Engineer: What is the target?

Analyst: Tim9, a mitochondrial import inner membrane translocase subunit, from leotiomyceta fungi. The site spans two helices and their connecting loop.

Engineer: The target sequence is: MDGLTAAEQRELASRMERKQLKEFMTMYSKLVQRCFDNCVNDFTTKSLISREEGCIMRCVDKYMKASSRLNERFQEQNAAMMQGGQLPGR

The starting 74-residue minibinder is: NAIDAALARGAEGLFAELRKVEREEEETGDEEAAEARSESLMRQYLFSTMKSIKKIKHRRAAAGGDDDADDDDD

The two are predicted to dock like this:
Amino acid sequence: MDGLTAAEQRELASRMERKQLKEFMTMYSKLVQRCFDNCVNDFTTKSLISREEGCIMRCVDKYMKASSRLNERFQEQNAAMMQGGQLPGR
Amino acid sequence: NAIDAALARGAEGLFAELRKVEREEEETGDEEAAEARSESLMRQYLFSTMKSIKKIKHRRAAAGGDDDADDDDD
Repeated sequence: MDGLTAAEQRELASRMERKQLKEFMTMYSKLVQRCFDNCVNDFTTKSLISREEGCIMRCVDKYMKASSRLNERFQEQNAAMMQGGQLPGR
Repeated sequence: NAIDAALARGAEGLFAELRKVEREEEETGDEEAAEARSESLMRQYLFSTMKSIKKIKHRRAAAGGDDDADDDDD
């Protein structure tokens, strides 16, 4: 798939950006809802209390670590498919 | 609905900020700084969104209703 014209590359990048935003919004929503539902069950207070904030921080850190591990596995598979584990020009 | 709007605003805002971090990383080549900045932004936006959602649910709990589906009775 290399050899696209500049116009084709620009159009593909625009479509990928919109797709990436959609996927990001879905992932963001799932992460927020999961951590919120796990950590916030008391709605008698308007603001997040310290216990809830700590719980949310731990939940978010857990998911960020999981995303990092998944990205690592994805790059291993992609070394066999898309790139040799290095950016072009090295 | 208000929860969906809060989620959309948070996600769009964070996405835009992370794109800025990526562009800055391309200029500087500092991957460690970009990762630290991205992590800080993610926490900042996630907390802000969850604060908004708690306010909405607090308001709904005070009103005695908890359904965000306005199903019409046919």

Analyst: The binder meets that site with two helices of its own. All structures and binding effects here are computed estimates, not measurements.

Engineer: Following A11L, E39R, L46F and F47L, how does the binder compare with the start?

Analyst: It is predicted to bind worse. Binder Phe46 adds target Val32, Cys35 and Ile56, and Arg39 removes a like charge near target Asp61, but position 47 loses target Glu53 and Ile56. The bulkier 46 may crowd its neighbor. The start remains the working design.

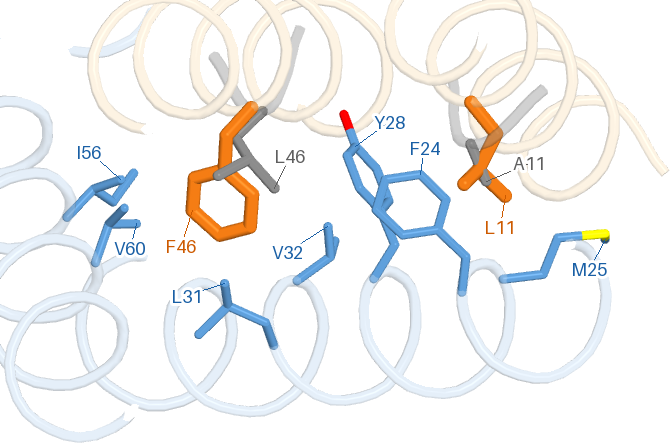
L46F and A11L near target Phe24, Tyr28 and Val32, with old side chains gray, new ones orange and target residues blue. Here and below, any dashes link polar atoms that lie close in one sampled model; the description keeps to bonds found in a majority of the models.

Engineer: Does the design with A11D, Y45D, L46A and F47Y gain or lose affinity?

Analyst: It loses a great deal of predicted affinity, and no reliable pose emerges. Binder positions 11 and 45 both met target Tyr28, so placing acids beside that ring while trimming Leu46 plausibly disrupts hydrophobic packing.

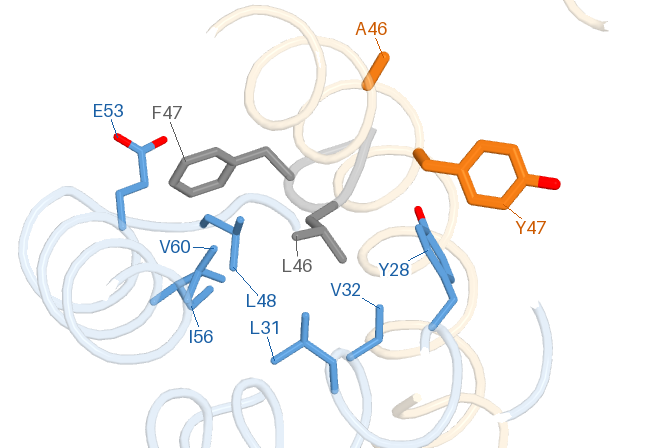
L46A and F47Y, overlaid on the earlier pose, near target Tyr28, Ile56 and Val60.

Engineer: After E12D, L14A, E39D and K57N, how well does it bind?

Analyst: Probably about as well as before, so the working design stands. Binder Ala14 loses target Tyr28 and Asn57 loses target Phe36, while binder Met42 gains target Phe24, Met27 and Tyr28, perhaps compensating.

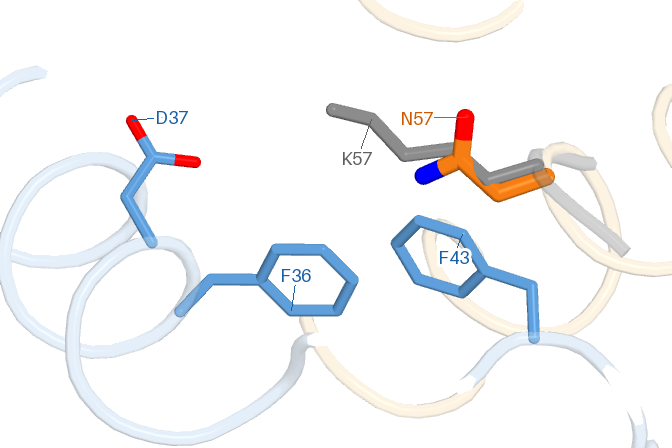
K57N near target Phe36, Asp37 and Phe43.

Engineer: Is the design with F15M, R19Y, M50V and H58E predicted to bind more strongly?

Analyst: No, more weakly. Binder Met15 covers less of the target's first helix than phenylalanine, Tyr19 loses the salt bridge to target Glu17, and Val50 trades target Val32 and Cys35 for Leu48. No single cause is isolated.

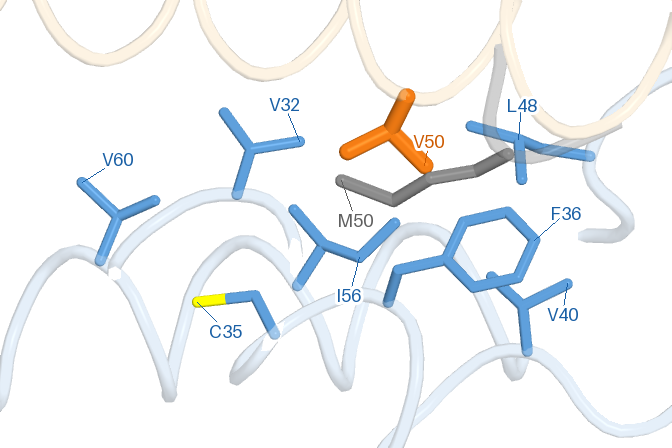
M50V near target Val32, Phe36, Leu48 and Ile56.

Engineer: Are R19K, L46V, F47L and M50A neutral for binding?

Analyst: No, they are predicted to be beneficial, and this becomes the working design. Binder Val46 exchanges target Leu31 for Val32, Leu47 rests on target Leu48 and Glu53, and Ala50 only grazes the surface. Position 19 loses its salt bridge. Shrinking three neighboring side chains together may let the helix seat better, and binder Arg43 now reaches target Met57.

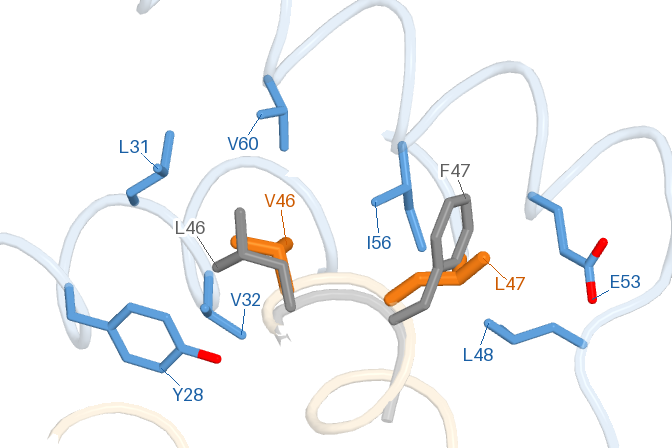
L46V and F47L near target Tyr28, Val32, Leu48 and Glu53.

Engineer: How does the design with A11N, L14I, E39F and T49Q compare in affinity?

Analyst: It falls short of the working design in the prediction. Binder Asn11 loses target Phe24, and Gln49 lacks threonine's hydrogen bond to target Tyr28. Those losses may outweigh the new contacts from binder Phe39 to target Asp61 and Lys65.

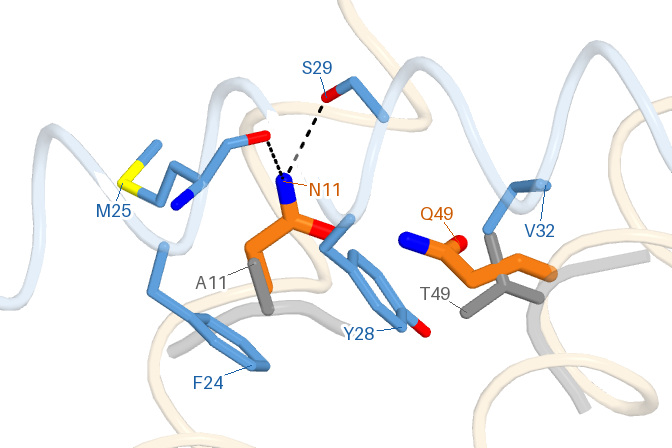
A11N and T49Q near target Phe24, Met25 and Tyr28.

Engineer: Following A5N, E35K, K51R and K55R, how does binding compare?

Analyst: It is predicted to be better, and all four carry into the working design. Binder Arg51 keeps target Leu48 and adds a salt bridge to target Glu53, which arginine's longer reach may allow. That is the likeliest contributor, since binder Arg55 simply retains target Lys46, and Asn5 and Lys35 make no lasting contact.

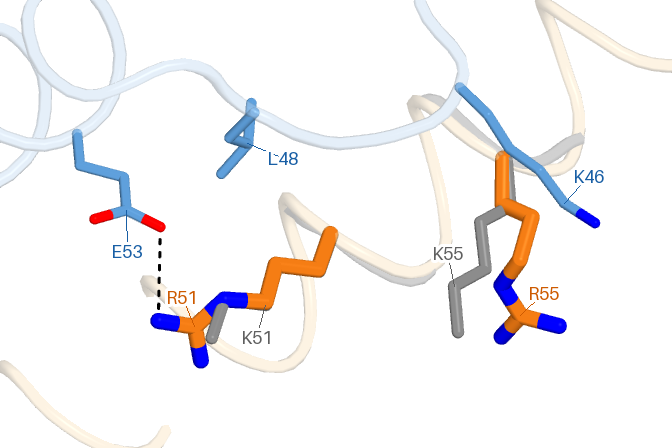
K51R and K55R near target Lys46, Leu48 and Glu53.

Engineer: Do F15L, R43N, A50V and K54R gain or lose affinity?

Analyst: Predicted affinity drops sharply. Binder Leu15 loses target Glu17 and Gln20. Two salt bridges also disappear, from binder 43 to target Asp61 and from binder 54 to target Glu52. Arginine's broader tip may fit the target loop less well than lysine's.

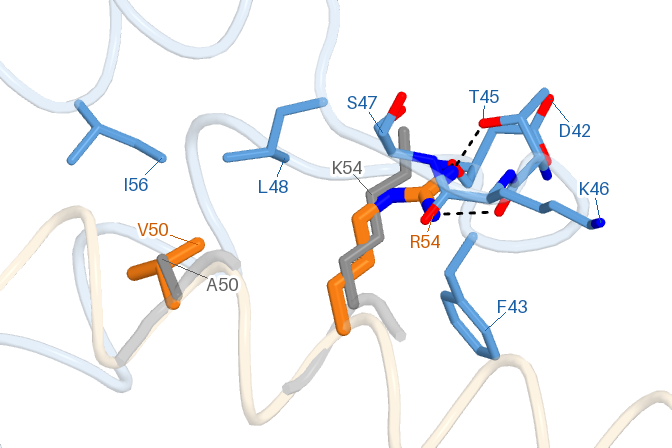
K54R and A50V near target Asp42, Thr45, Leu48 and Ile56.

Engineer: After E12L, E17D, E25K and R55K, how well does it bind?

Analyst: Probably about as well, and the working design is unchanged. Binder positions 17 and 25 stay off the interface, Leu12 keeps target Leu21 but loses Met25, and either basic residue at binder 55 lies against target Lys46.

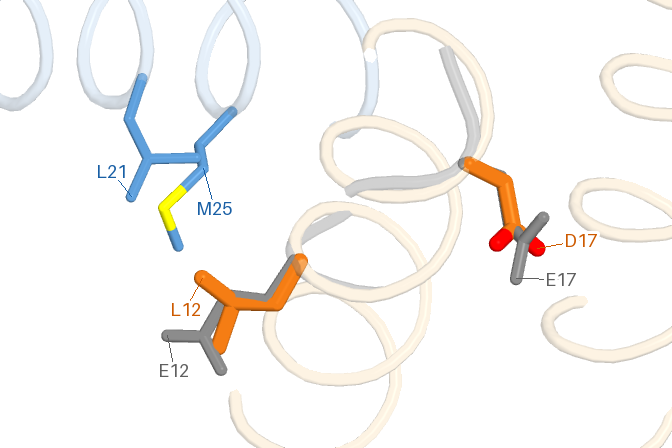
E12L and E17D near target Leu21 and Met25.

Engineer: Are L47Q, A50Q, I53P and K57R predicted to strengthen binding?

Analyst: No, it appears far weaker, with no dependable pose. Binder Leu47 lay against target Ile56 and Met57, and Ile53 against target Phe36. Glutamines bring polar groups to this greasy surface, and proline probably distorts the binder helix.

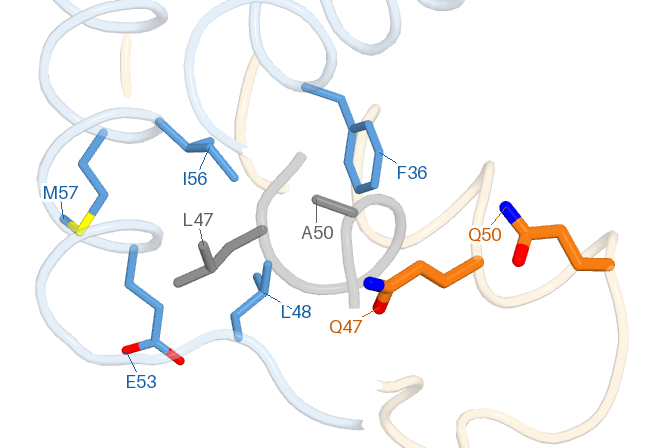
A50Q and L47Q, overlaid on the earlier pose, near target Phe36, Ile56 and Met57.

Engineer: Is the combination of L14Y, L18G, K35Y and I53V neutral?

Analyst: No, it is predicted to be very detrimental. Binder Gly18 gives up target Phe24, and glycine may also loosen the helix. Binder Tyr14 and Val53 keep their partners, so the contacts hardly explain a drop this large.

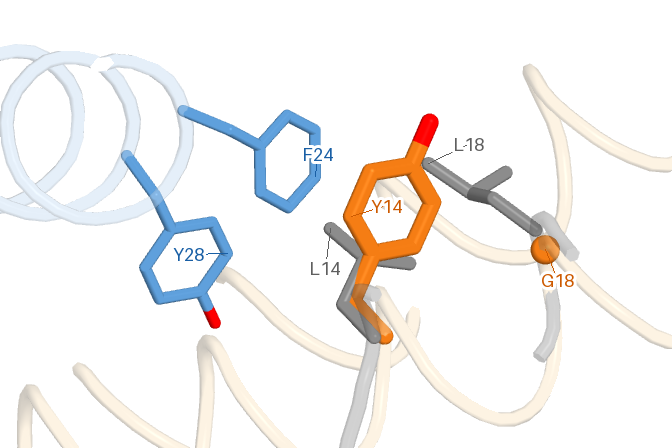
L14Y and L18G near target Phe24 and Tyr28.

Engineer: How does the design with L18Q, Y45F, V46Y and L47F compare?

Analyst: Its predicted affinity falls far short. Binder Phe45 packs widely but lacks the backbone hydrogen bond to target Tyr28. Binder Tyr46 keeps only target Val60, Phe47 loses contact, and Arg51 loses its salt bridge. The added rings may displace the helix.

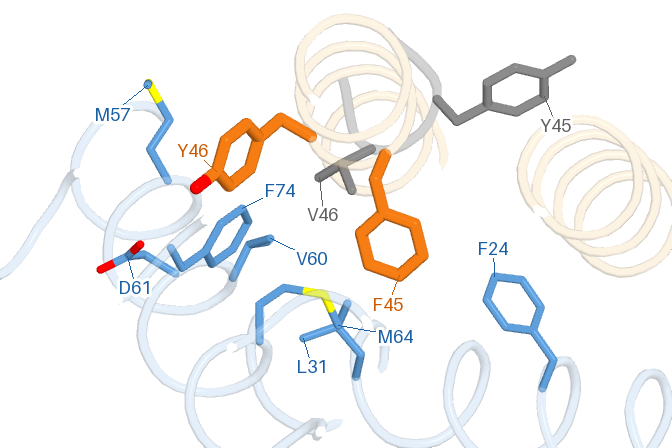
V46Y and Y45F, with the old binder overlaid on the new pose, near target Phe24, Leu31 and Val60.

Engineer: Following L7I, F15L, R43P and K54D, how does binding compare?

Analyst: It is predicted to be much worse. Binder Lys54 hydrogen-bonded to target Thr45 and the backbone of Asp42 and Ser47, and paired with Glu52. Short, negative aspartate does none of this. Binder Pro43 also forfeits its salt bridge, and Leu15 keeps only target Phe24.

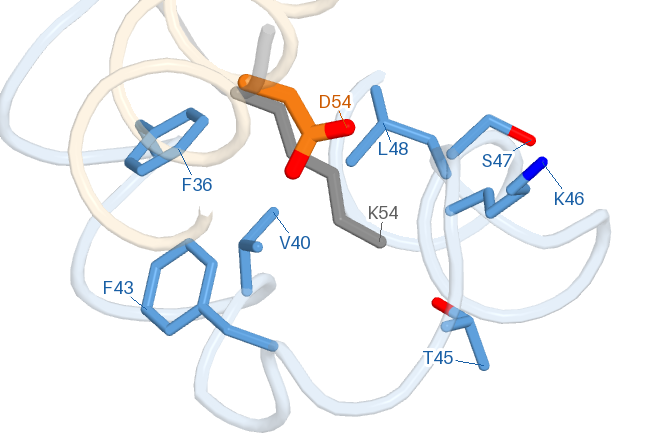
K54D near target Phe36, Thr45, Ser47 and Leu48.

Engineer: Do V46Q, A50L, K54R and K57R gain or lose affinity?

Analyst: They lose heavily in the prediction. Binder Arg54 preserves the hydrogen bonds and salt bridge but leaves target Phe36, Val40 and Phe43. Polar Gln46 and bulkier Leu50 on the binder may also suit the hydrophobic surface poorly.

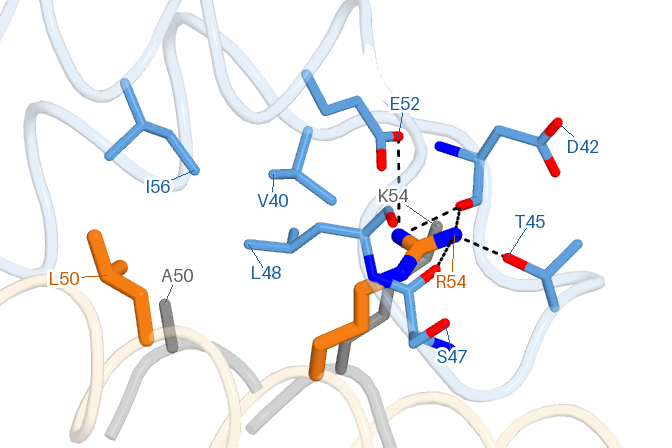
K54R and A50L near target Asp42, Ser47, Glu52 and Ile56.

Engineer: After A8M, R43F, V46Y and K54R, how well does it bind?

Analyst: Probably far less well. Binder Phe43 and Tyr46 touch more target residues, but the salt bridge to target Asp61 is gone, and binder Arg54 shifts a backbone hydrogen bond from target Ser47 to Thr45. Extra packing apparently fails to compensate.

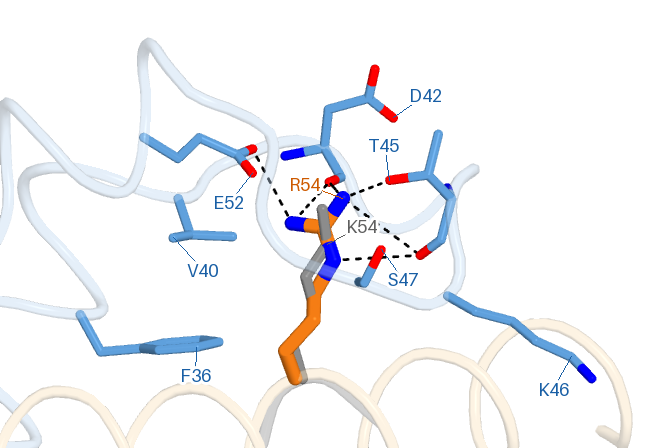
K54R near target Asp42, Thr45, Ser47 and Glu52.

Engineer: Is the design with V46L, A50I, R51K and A69D predicted to bind more strongly?

Analyst: No, it appears weaker. Binder Leu46 and Ile50 add packing, while Lys51 loses the salt bridge to target Glu53. This fits a preference for small side chains at 46 and 50 and arginine at 51, without separating them.

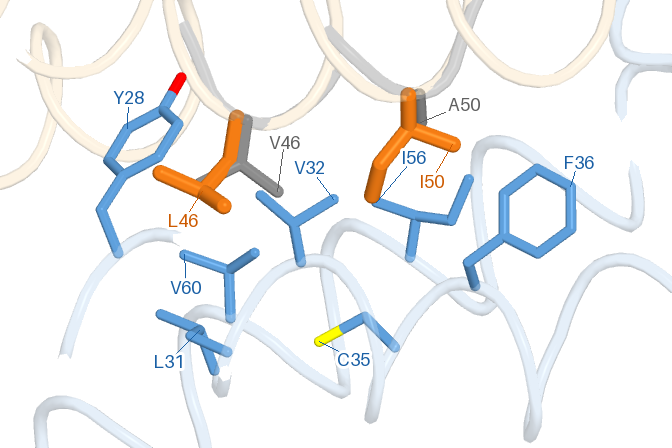
V46L and A50I near target Tyr28, Leu31, Phe36 and Ile56.

Engineer: Are A11T, F15L, A50G and R55N neutral?

Analyst: No, they are predicted to be strongly detrimental, and the pose shifts. Binder positions 11, 14 and 15 all lose target Phe24, suggesting that the first helix has lost its seat. Binder Gly50 may also destabilize the second.

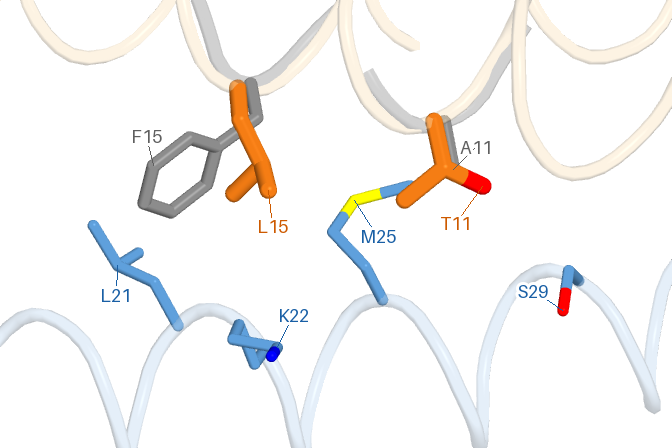
F15L and A11T, with the old binder overlaid on the new pose, near target Leu21 and Met25.

Engineer: Which design is best overall?

Analyst: The one carrying R19K, L46V, F47L and M50A, plus A5N, E35K, K51R and K55R. It is predicted to bind better than the start, with a confidently modelled interface.

Its sequence is: NAIDNALARGAEGLFAELKKVEREEEETGDEEAAKARSESLMRQYVLSTARSIKRIKHRRAAAGGDDDADDDDD

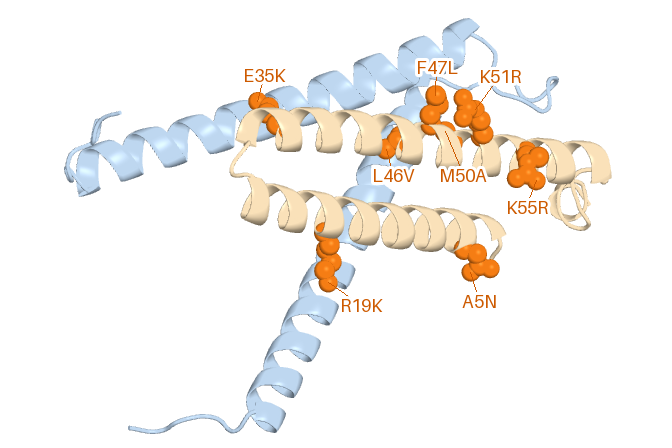
The final complex, with the target pale blue, the binder pale orange and side chains that differ from the start as orange spheres.

Engineer: What does this target want from a binder?

Analyst: Substitutions came in groups, so each preference is an inference. On the binder's first helix, the predictions favor small Ala11, aromatic Phe15 and hydrophobic Leu18 around target Phe24. On the second, they favor compact, nonpolar Val46, Leu47 and Ala50, with Tyr45 and Thr49 hydrogen-bonding to target Tyr28.

They also favor positive charges, with binder Arg43 facing target Asp61, Arg51 facing target Glu53, and Lys54 reaching the target loop and Glu52. Every design replacing Lys54, even with arginine, is predicted to be far weaker. Avoid bulky or polar groups at binder 46 and 50, and proline or glycine within the contacting helices.